# Fitting a nanobody to a dehydratase

The nanobody studied here covers a stretch of loops, helices and strand on 3-hydroxymyristoyl-(acyl carrier protein) dehydratase, where hydrophobic side chains lie among polar groups. Nothing was measured: all structures and binding effects are computed.

Target sequence: MHIKDTLPHRYPFLMIDKVTNVKQGESVTGYKLITNNEWFINDSQKHMPHMLIVEALAQLSAFVHISDSDGLGFLSSLDGVTFHEKAYPGDKLNLHYELTRNRRGFVLGKGTATVNNQPIVTIEKLLIYQTE

Starting nanobody: EVQLVESGGGLVKPGGSLRLSCAASGFTFSRGIAAWFRQAPGKEREFVSAILPDGSTYYADSVKGRFTISRDNAKNSLYLQMNSLRAEDTAVYYCAASRMFLGSGPSTYWGQGTLVTVSS

Modelled complex:
Amino acid sequence: MHIKDTLPHRYPFLMIDKVTNVKQGESVTGYKLITNNEWFINDSQKHMPHMLIVEALAQLSAFVHISDSDGLGFLSSLDGVTFHEKAYPGDKLNLHYELTRNRRGFVLGKGTATVNNQPIVTIEKLLIYQTE
Amino acid sequence: EVQLVESGGGLVKPGGSLRLSCAASGFTFSRGIAAWFRQAPGKEREFVSAILPDGSTYYADSVKGRFTISRDNAKNSLYLQMNSLRAEDTAVYYCAASRMFLGSGPSTYWGQGTLVTVSS
Repeated sequence: MHIKDTLPHRYPFLMIDKVTNVKQGESVTGYKLITNNEWFINDSQKHMPHMLIVEALAQLSAFVHISDSDGLGFLSSLDGVTFHEKAYPGDKLNLHYELTRNRRGFVLGKGTATVNNQPIVTIEKLLIYQTE
Repeated sequence: EVQLVESGGGLVKPGGSLRLSCAASGFTFSRGIAAWFRQAPGKEREFVSAILPDGSTYYADSVKGRFTISRDNAKNSLYLQMNSLRAEDTAVYYCAASRMFLGSGPSTYWGQGTLVTVSS
């Protein structure tokens, strides 16, 4: 899967290194390798900011339905966001998104980010509206 | 279409201050990642500072304590207050932005840059 064929994001704001599994209309899995050279890592910021992990899950959600869109997808709401642990340089941040409902431009799903099977961020409801 | 336009660059003596501005059209800074990067002659473009939608801010170690990023949501403008300027701060400064939580469309945008020269 070529991320750049689906997502318009590029350096420095692309938060996914690889999409590893797509179950069309159901779920998608990918990862980000966190390095010491990330713009968000410095002497006072030793972990990936949780908001950027949430963004990574939102970017990943675009792959659950790989289709052309005439409009932009916009975050409508986030519910049940839990920050369990921190992810550090050297970690492989595993990302999973599961579609729960897709109706009339509203795409609702769940997101999970893990390192070594330990939860880092979970999102119970990630709602995106796709304009036409 | 998204346009980012930087202003406020110029010539300043070491120890001086400048305030850079970036005006956006077609992009709302409060709903995305907004950042400043810079490129000195002969060097790669490097991160300076960023502000996220929740208001959290990030700074390169070389500028922390001297530079302050801020956002005016009513004017849809991004700012970089640069204090205690040094010769090594001489660079072209770029406004950069990305919409967060998008599944489509171009999402990384750059301004054309504004030159800051720190010299006696």

Numbering runs sequentially along each chain, not by an antibody scheme. All changes are in the binder, each made on the best design so far.

## Mutant 1

A97→D, S98→R, G103→A and S107→G alter CDR3. S98 rests on target F13, S107 hydrogen-bonds to target H9, and the others make only glancing contact. Is the predicted effect on binding a gain, a loss or neutral?

A loss. R98 forms a salt bridge with target E55, but this may not repay the missing S107 hydrogen bond.

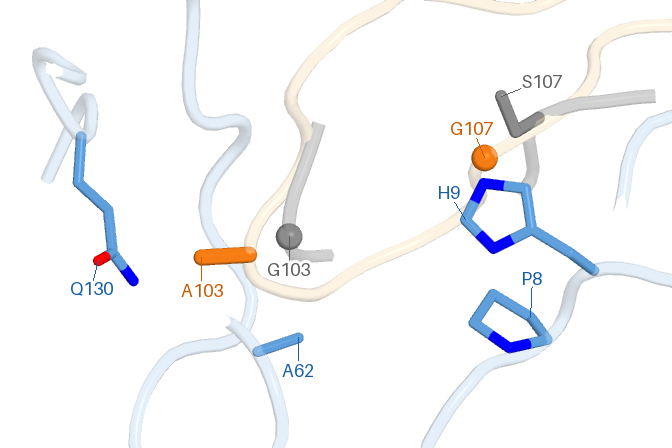
G103→A and S107→G near target P8, H9 and A62, with old side chains gray, new ones orange and target residues blue. Here and below, any dashes link polar atoms that lie close in one sampled model; the text counts only contacts that most of the models share.

## Mutant 2

Binder P53 touches target M51, S98 and T108 touch target F13, and T108 hydrogen-bonds to the target's R10 backbone. Is predicted binding better after P53→V, S98→W and T108→S?

No, worse. V53 loses its contact, S108 loses the hydrogen bond, and binder F101 leaves target E55. Tryptophan may crowd this area.

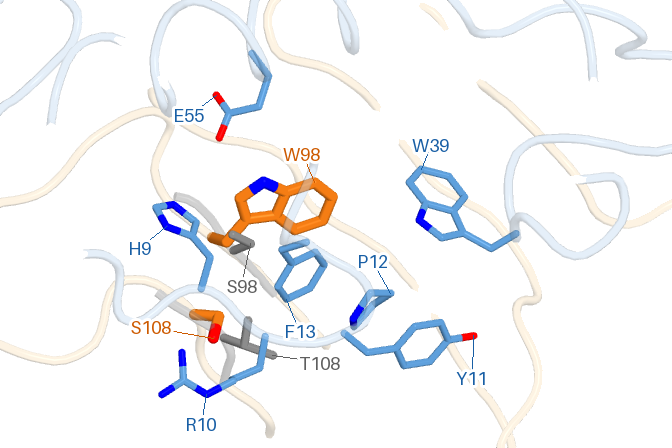
S98→W and T108→S near target R10, F13 and E55.

## Mutant 3

Binder I33 meets target F13, Y58 lies against target Q45 and P49, and G105 grazes the surface. With I33→V, Y58→N and G105→A, would the modelled complex be more or less stable?

About equally stable, so the start is kept. N58 hydrogen-bonds to target N42 and the F40 backbone, perhaps offsetting contacts lost in CDR3.

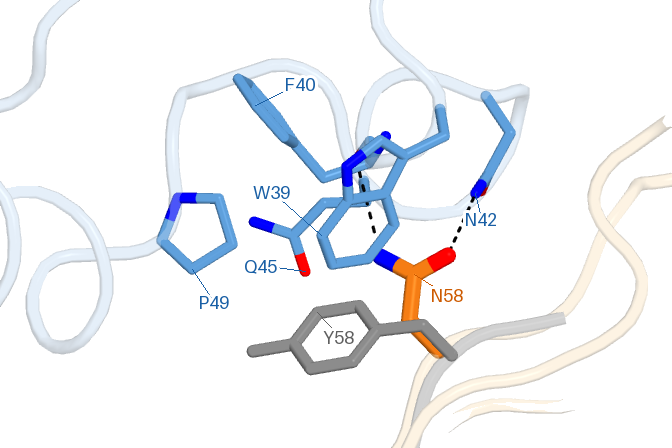
Y58→N near target F40, N42 and P49.

## Mutant 4

P53→K, Y58→T and R99→N replace residues that touch target M51, lie against target P49 and brush target E55, respectively. Is binding expected to gain, lose or hold steady?

It is predicted to lose heavily. No reliable bound arrangement emerges, so contacts cannot explain why.

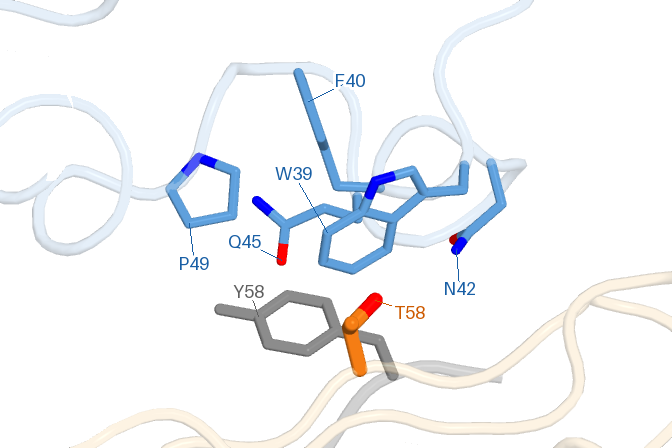
Y58→T near target W39, Q45 and P49.

## Mutant 5

Binder A97 and G105 hardly reach the target, while T108 bonds to its R10 backbone. Do A97→I, G105→N and T108→Y improve predicted binding?

No, they weaken it. Y108 spreads over target P8, H9, R10 and F13 without the hydrogen bond. Other CDR3 contacts disappear, suggesting that added bulk displaces the loop.

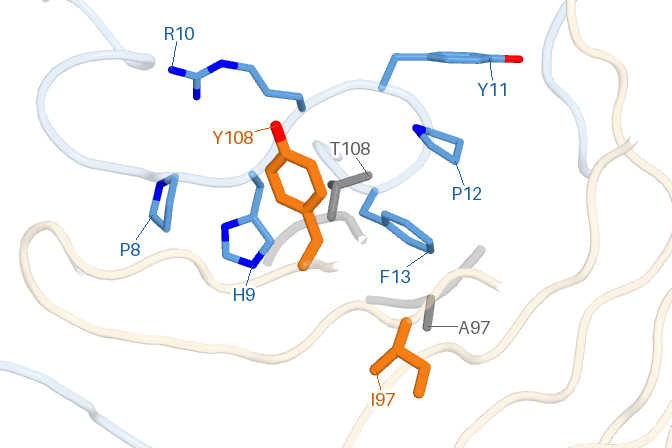
T108→Y and A97→I near target H9, R10 and F13.

## Mutant 6

Binder A35 grazes target F13, D54 touches target M51, and S104 hydrogen-bonds to the target backbone at G71 and G73. Would A35→N, D54→F and S104→N make the modelled complex more or less stable?

Far less stable. The binder's placement is too uncertain to reveal a cause.

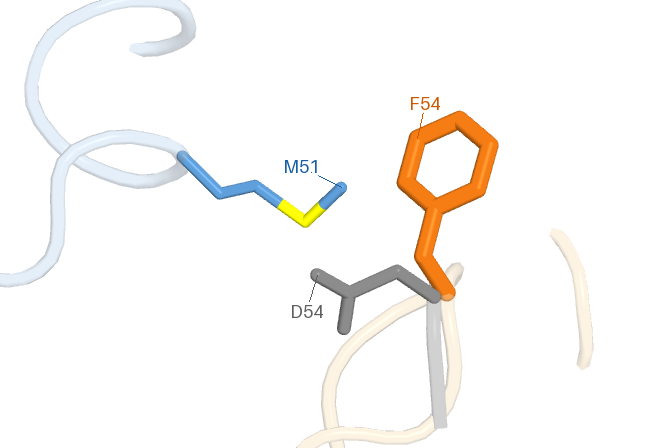
D54→F beside target M51, with the mutant laid onto the earlier design's pose.

## Mutant 7

Binder L52 sits against target M51 and L52, S98 meets target F13, and R99 brushes target H9 and E55. Are L52→Q, S98→L and R99→H a predicted gain, loss or neither?

A large loss, with no dependable structure of the complex. Polar glutamine may suit the hydrophobic patch poorly, but its effect is not isolated.

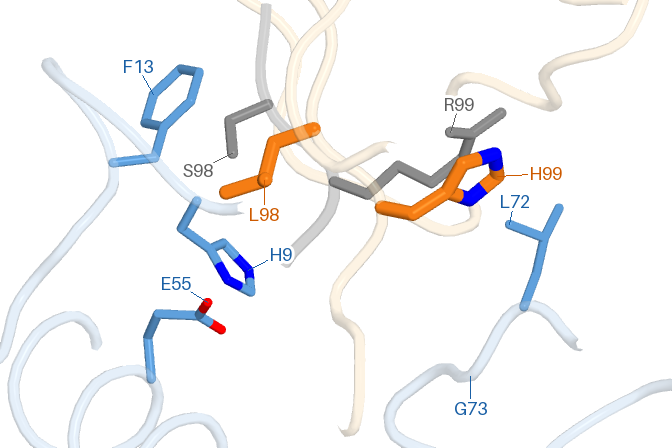
S98→L and R99→H near target H9, F13 and E55.

## Mutant 8

T108→V swaps a hydroxyl for a methyl group where the binder touches target F13 and bonds to the R10 backbone. Is predicted binding better, or not?

Better, and this becomes the best design so far. V108 keeps the F13 contact without the hydrogen bond, so compact hydrophobic packing seems worth more in this setting.

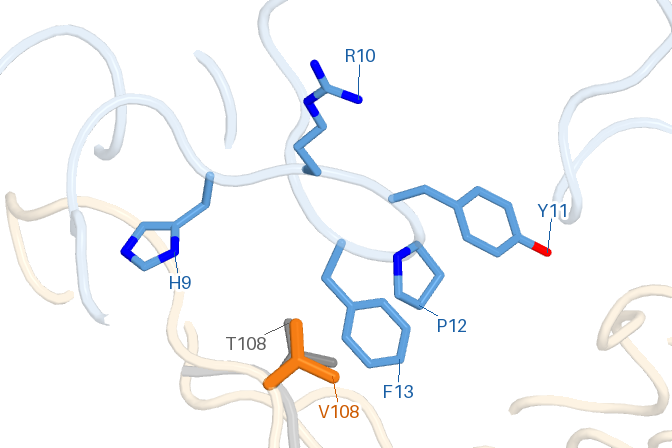
T108→V near target R10 and F13.

## Mutant 9

Binder R31 has no lasting contact, L52 meets target M51 and L52, and M100 meets target M51 and E55. With R31→N, L52→F and M100→L, would the computed complex be more or less stable?

Far less stable. F52 adds target P49, L100 moves to target L75, and binder F101 loses its backbone bond to target E55. That CDR3 rearrangement may be the cost.

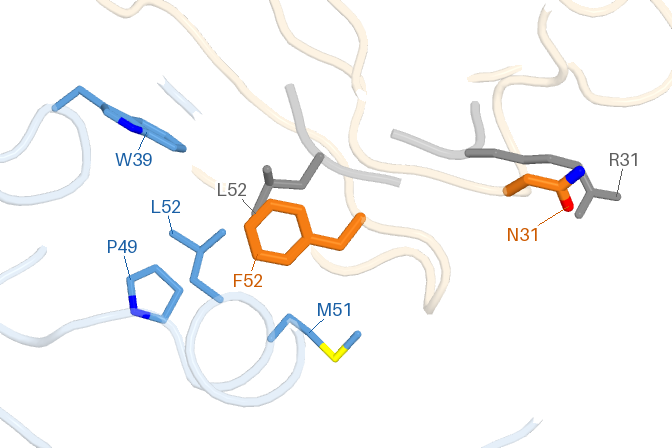
L52→F and R31→N, shown with target P49, M51 and L52.

## Mutant 10

G103→V, S104→I and P106→L replace CDR3 residues whose only contact now is G103 grazing target A62. Is the predicted result a gain, a loss or neutral?

A loss. V103 and I104 both form backbone hydrogen bonds with target G73, while binder Y59 loses its bond to target N42. These contacts do not clearly explain the result.

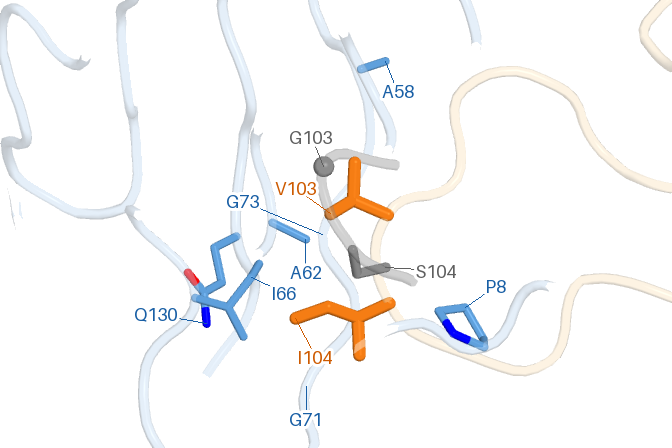
G103→V and S104→I near target A58, G73 and Q130.

## Mutant 11

Binder D54 touches target M51, Y59's backbone bonds to target N42, and G103 skims target A62. Is modelled binding better after D54→Y, Y59→H and G103→T?

No, worse. T103 presses on target A62 and G73, but binder P53 and M100 leave target M51, possibly pushed away by the larger side chains.

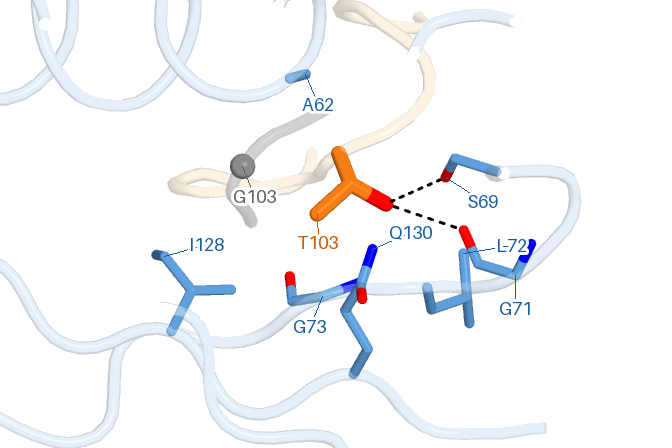
G103→T near target A62 and G73.

## Mutant 12

Binder D54 and S98 touch target M51 and F13, respectively, and P106 has no regular partner. Would D54→F, S98→W and P106→T leave the predicted complex more or less stable?

Less stable. The binder shifts, F54 reaches target L75 and L78, and W98 bonds to target E55. Accommodating the rings may cost the M51 contacts that binder P53 and M100 lose.

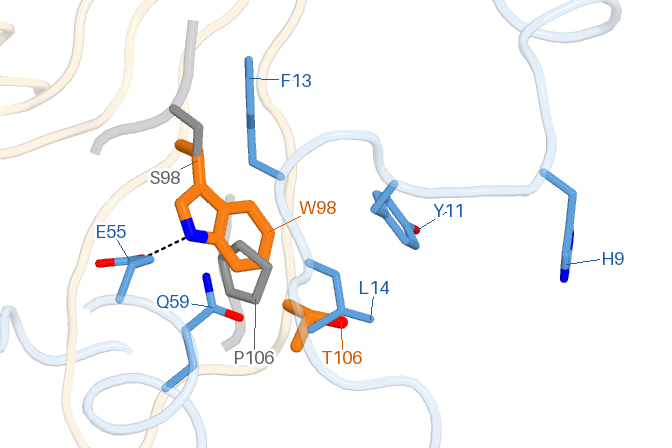
S98→W and P106→T near target F13, L14 and E55.

## Mutant 13

Binder I33 touches target F13, P53 and M100 touch target M51, and S107 skims target H9. Do I33→L, P53→S, M100→L and S107→A bring a predicted gain, a loss or neither?

A gain, and all four are carried forward. The binder shifts, L33 adds target E55, and L100 meets target Q59 and A62 while bonding backbone to backbone with target G73. The new seating may explain the benefit, though no single change can be credited.

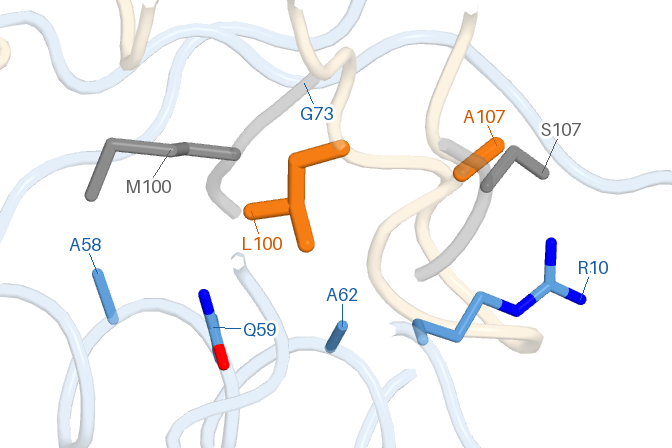
M100→L and S107→A near target R10, Q59, A62 and G73, with the old binder laid onto the new pose.

## Mutant 14

Binder L52 still rests on target M51 and L52. Is predicted binding better after L52→F alone?

No, far worse. F52 adds target W39 and P49, but the binder moves, and its A35 and A96 leave target F13. With these neighbours, the ring seems to lever the binder out of position.

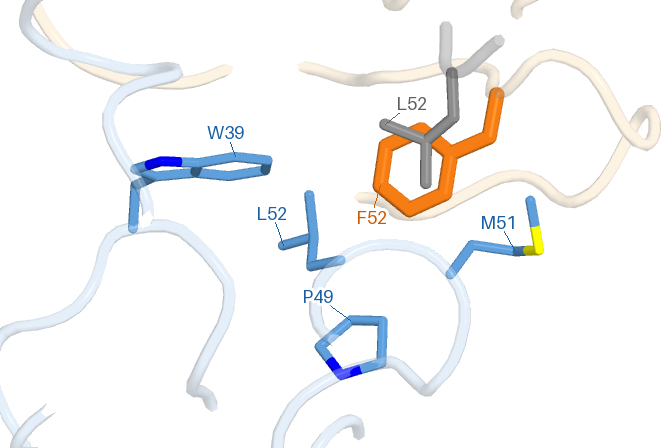
L52→F near target W39, P49, M51 and L52.

## Mutant 15

Binder D54 touches target M51, S104 now hydrogen-bonds to target D70, and P106 lies against target L14 and Q59. With D54→L, S104→A and P106→S, would the modelled complex be more or less stable?

More stable, and all three are kept. L54 reaches target M51, L75 and L78, and binder S53 hydrogen-bonds to target E55. Leucine plausibly suits this greasy patch better than charged aspartate, although the other changes may contribute.

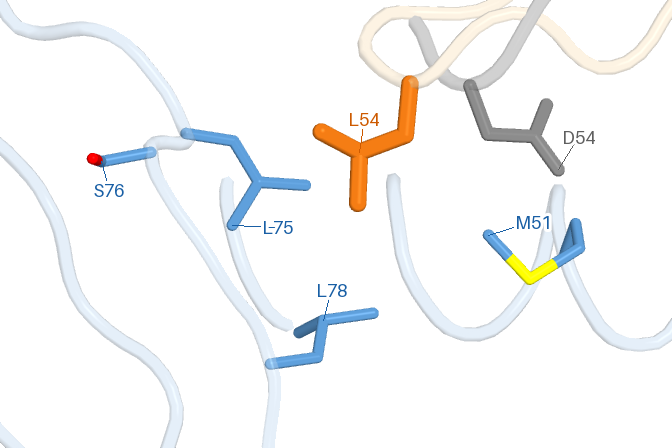
D54→L near target M51, L75 and L78.

## Mutant 16

Binder L52 touches target M51, L52 and E55, S56 touches target M51, and V108 touches target R10 and F13. Are L52→F, S56→V and V108→T a predicted gain, loss or neither?

A gain, and all three are kept. F52 now reaches target F13, M15 and W39, V56 stays on target M51, and T108 hydrogen-bonds to the target backbone from H9 to Y11. Phenylalanine and threonine each fared worse at these positions earlier, so their value probably depends on the surrounding changes.

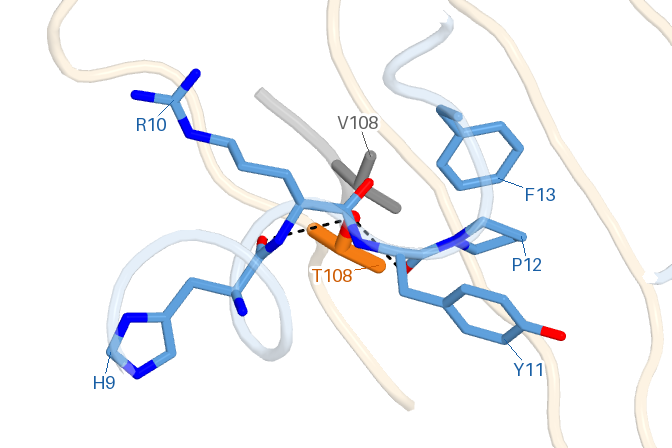
V108→T near target H9, R10, Y11 and F13.

## What this target wants

Mutant 16 is the best design overall, predicted to bind far better than the start, with a confidently modelled interface.

Final sequence: EVQLVESGGGLVKPGGSLRLSCAASGFTFSRGLAAWFRQAPGKEREFVSAIFSLGVTYYADSVKGRFTISRDNAKNSLYLQMNSLRAEDTAVYYCAASRLFLGAGSATYWGQGTLVTVSS

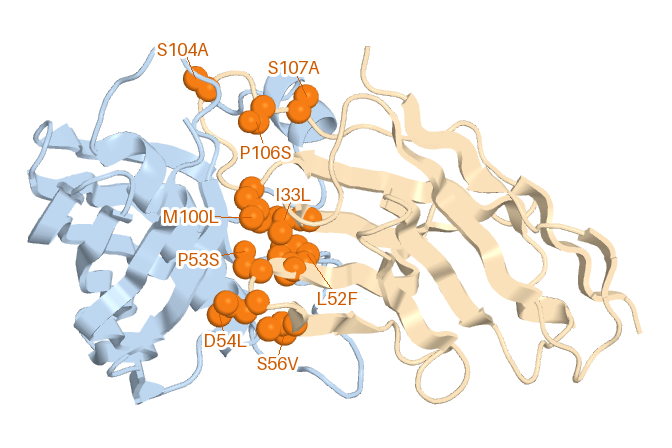
The whole final complex, with the target pale blue, the binder pale orange and side chains that differ from the start as orange spheres.

The predictions favor enclosing target F13 with binder L33, small residues at 35, 96 and 98, and a compact branched residue at 108: valine, or threonine when it can bond along the target backbone. Binder aromatics F37 and W110 cover target P12, while F47 and Y58 cover target W39.

They also favor a mostly hydrophobic CDR2, with L54 on target L75 and L78 and V56 on target M51. In CDR3, hydrophobic L100 and F101 lie around target G73. Polar side chains supply hydrogen bonds, from binder S53 to target E55 and from binder D61 and K64 to target S44.

The predictions discourage large residues at binder position 98, aromatics at 54 and replacing G103, though these were only tried alongside other changes. Binder F52 is favored only in its final surroundings, where it reaches target F13 and M15. Extra contacts at one position are a poor guide when the rest of the binder moves to make room.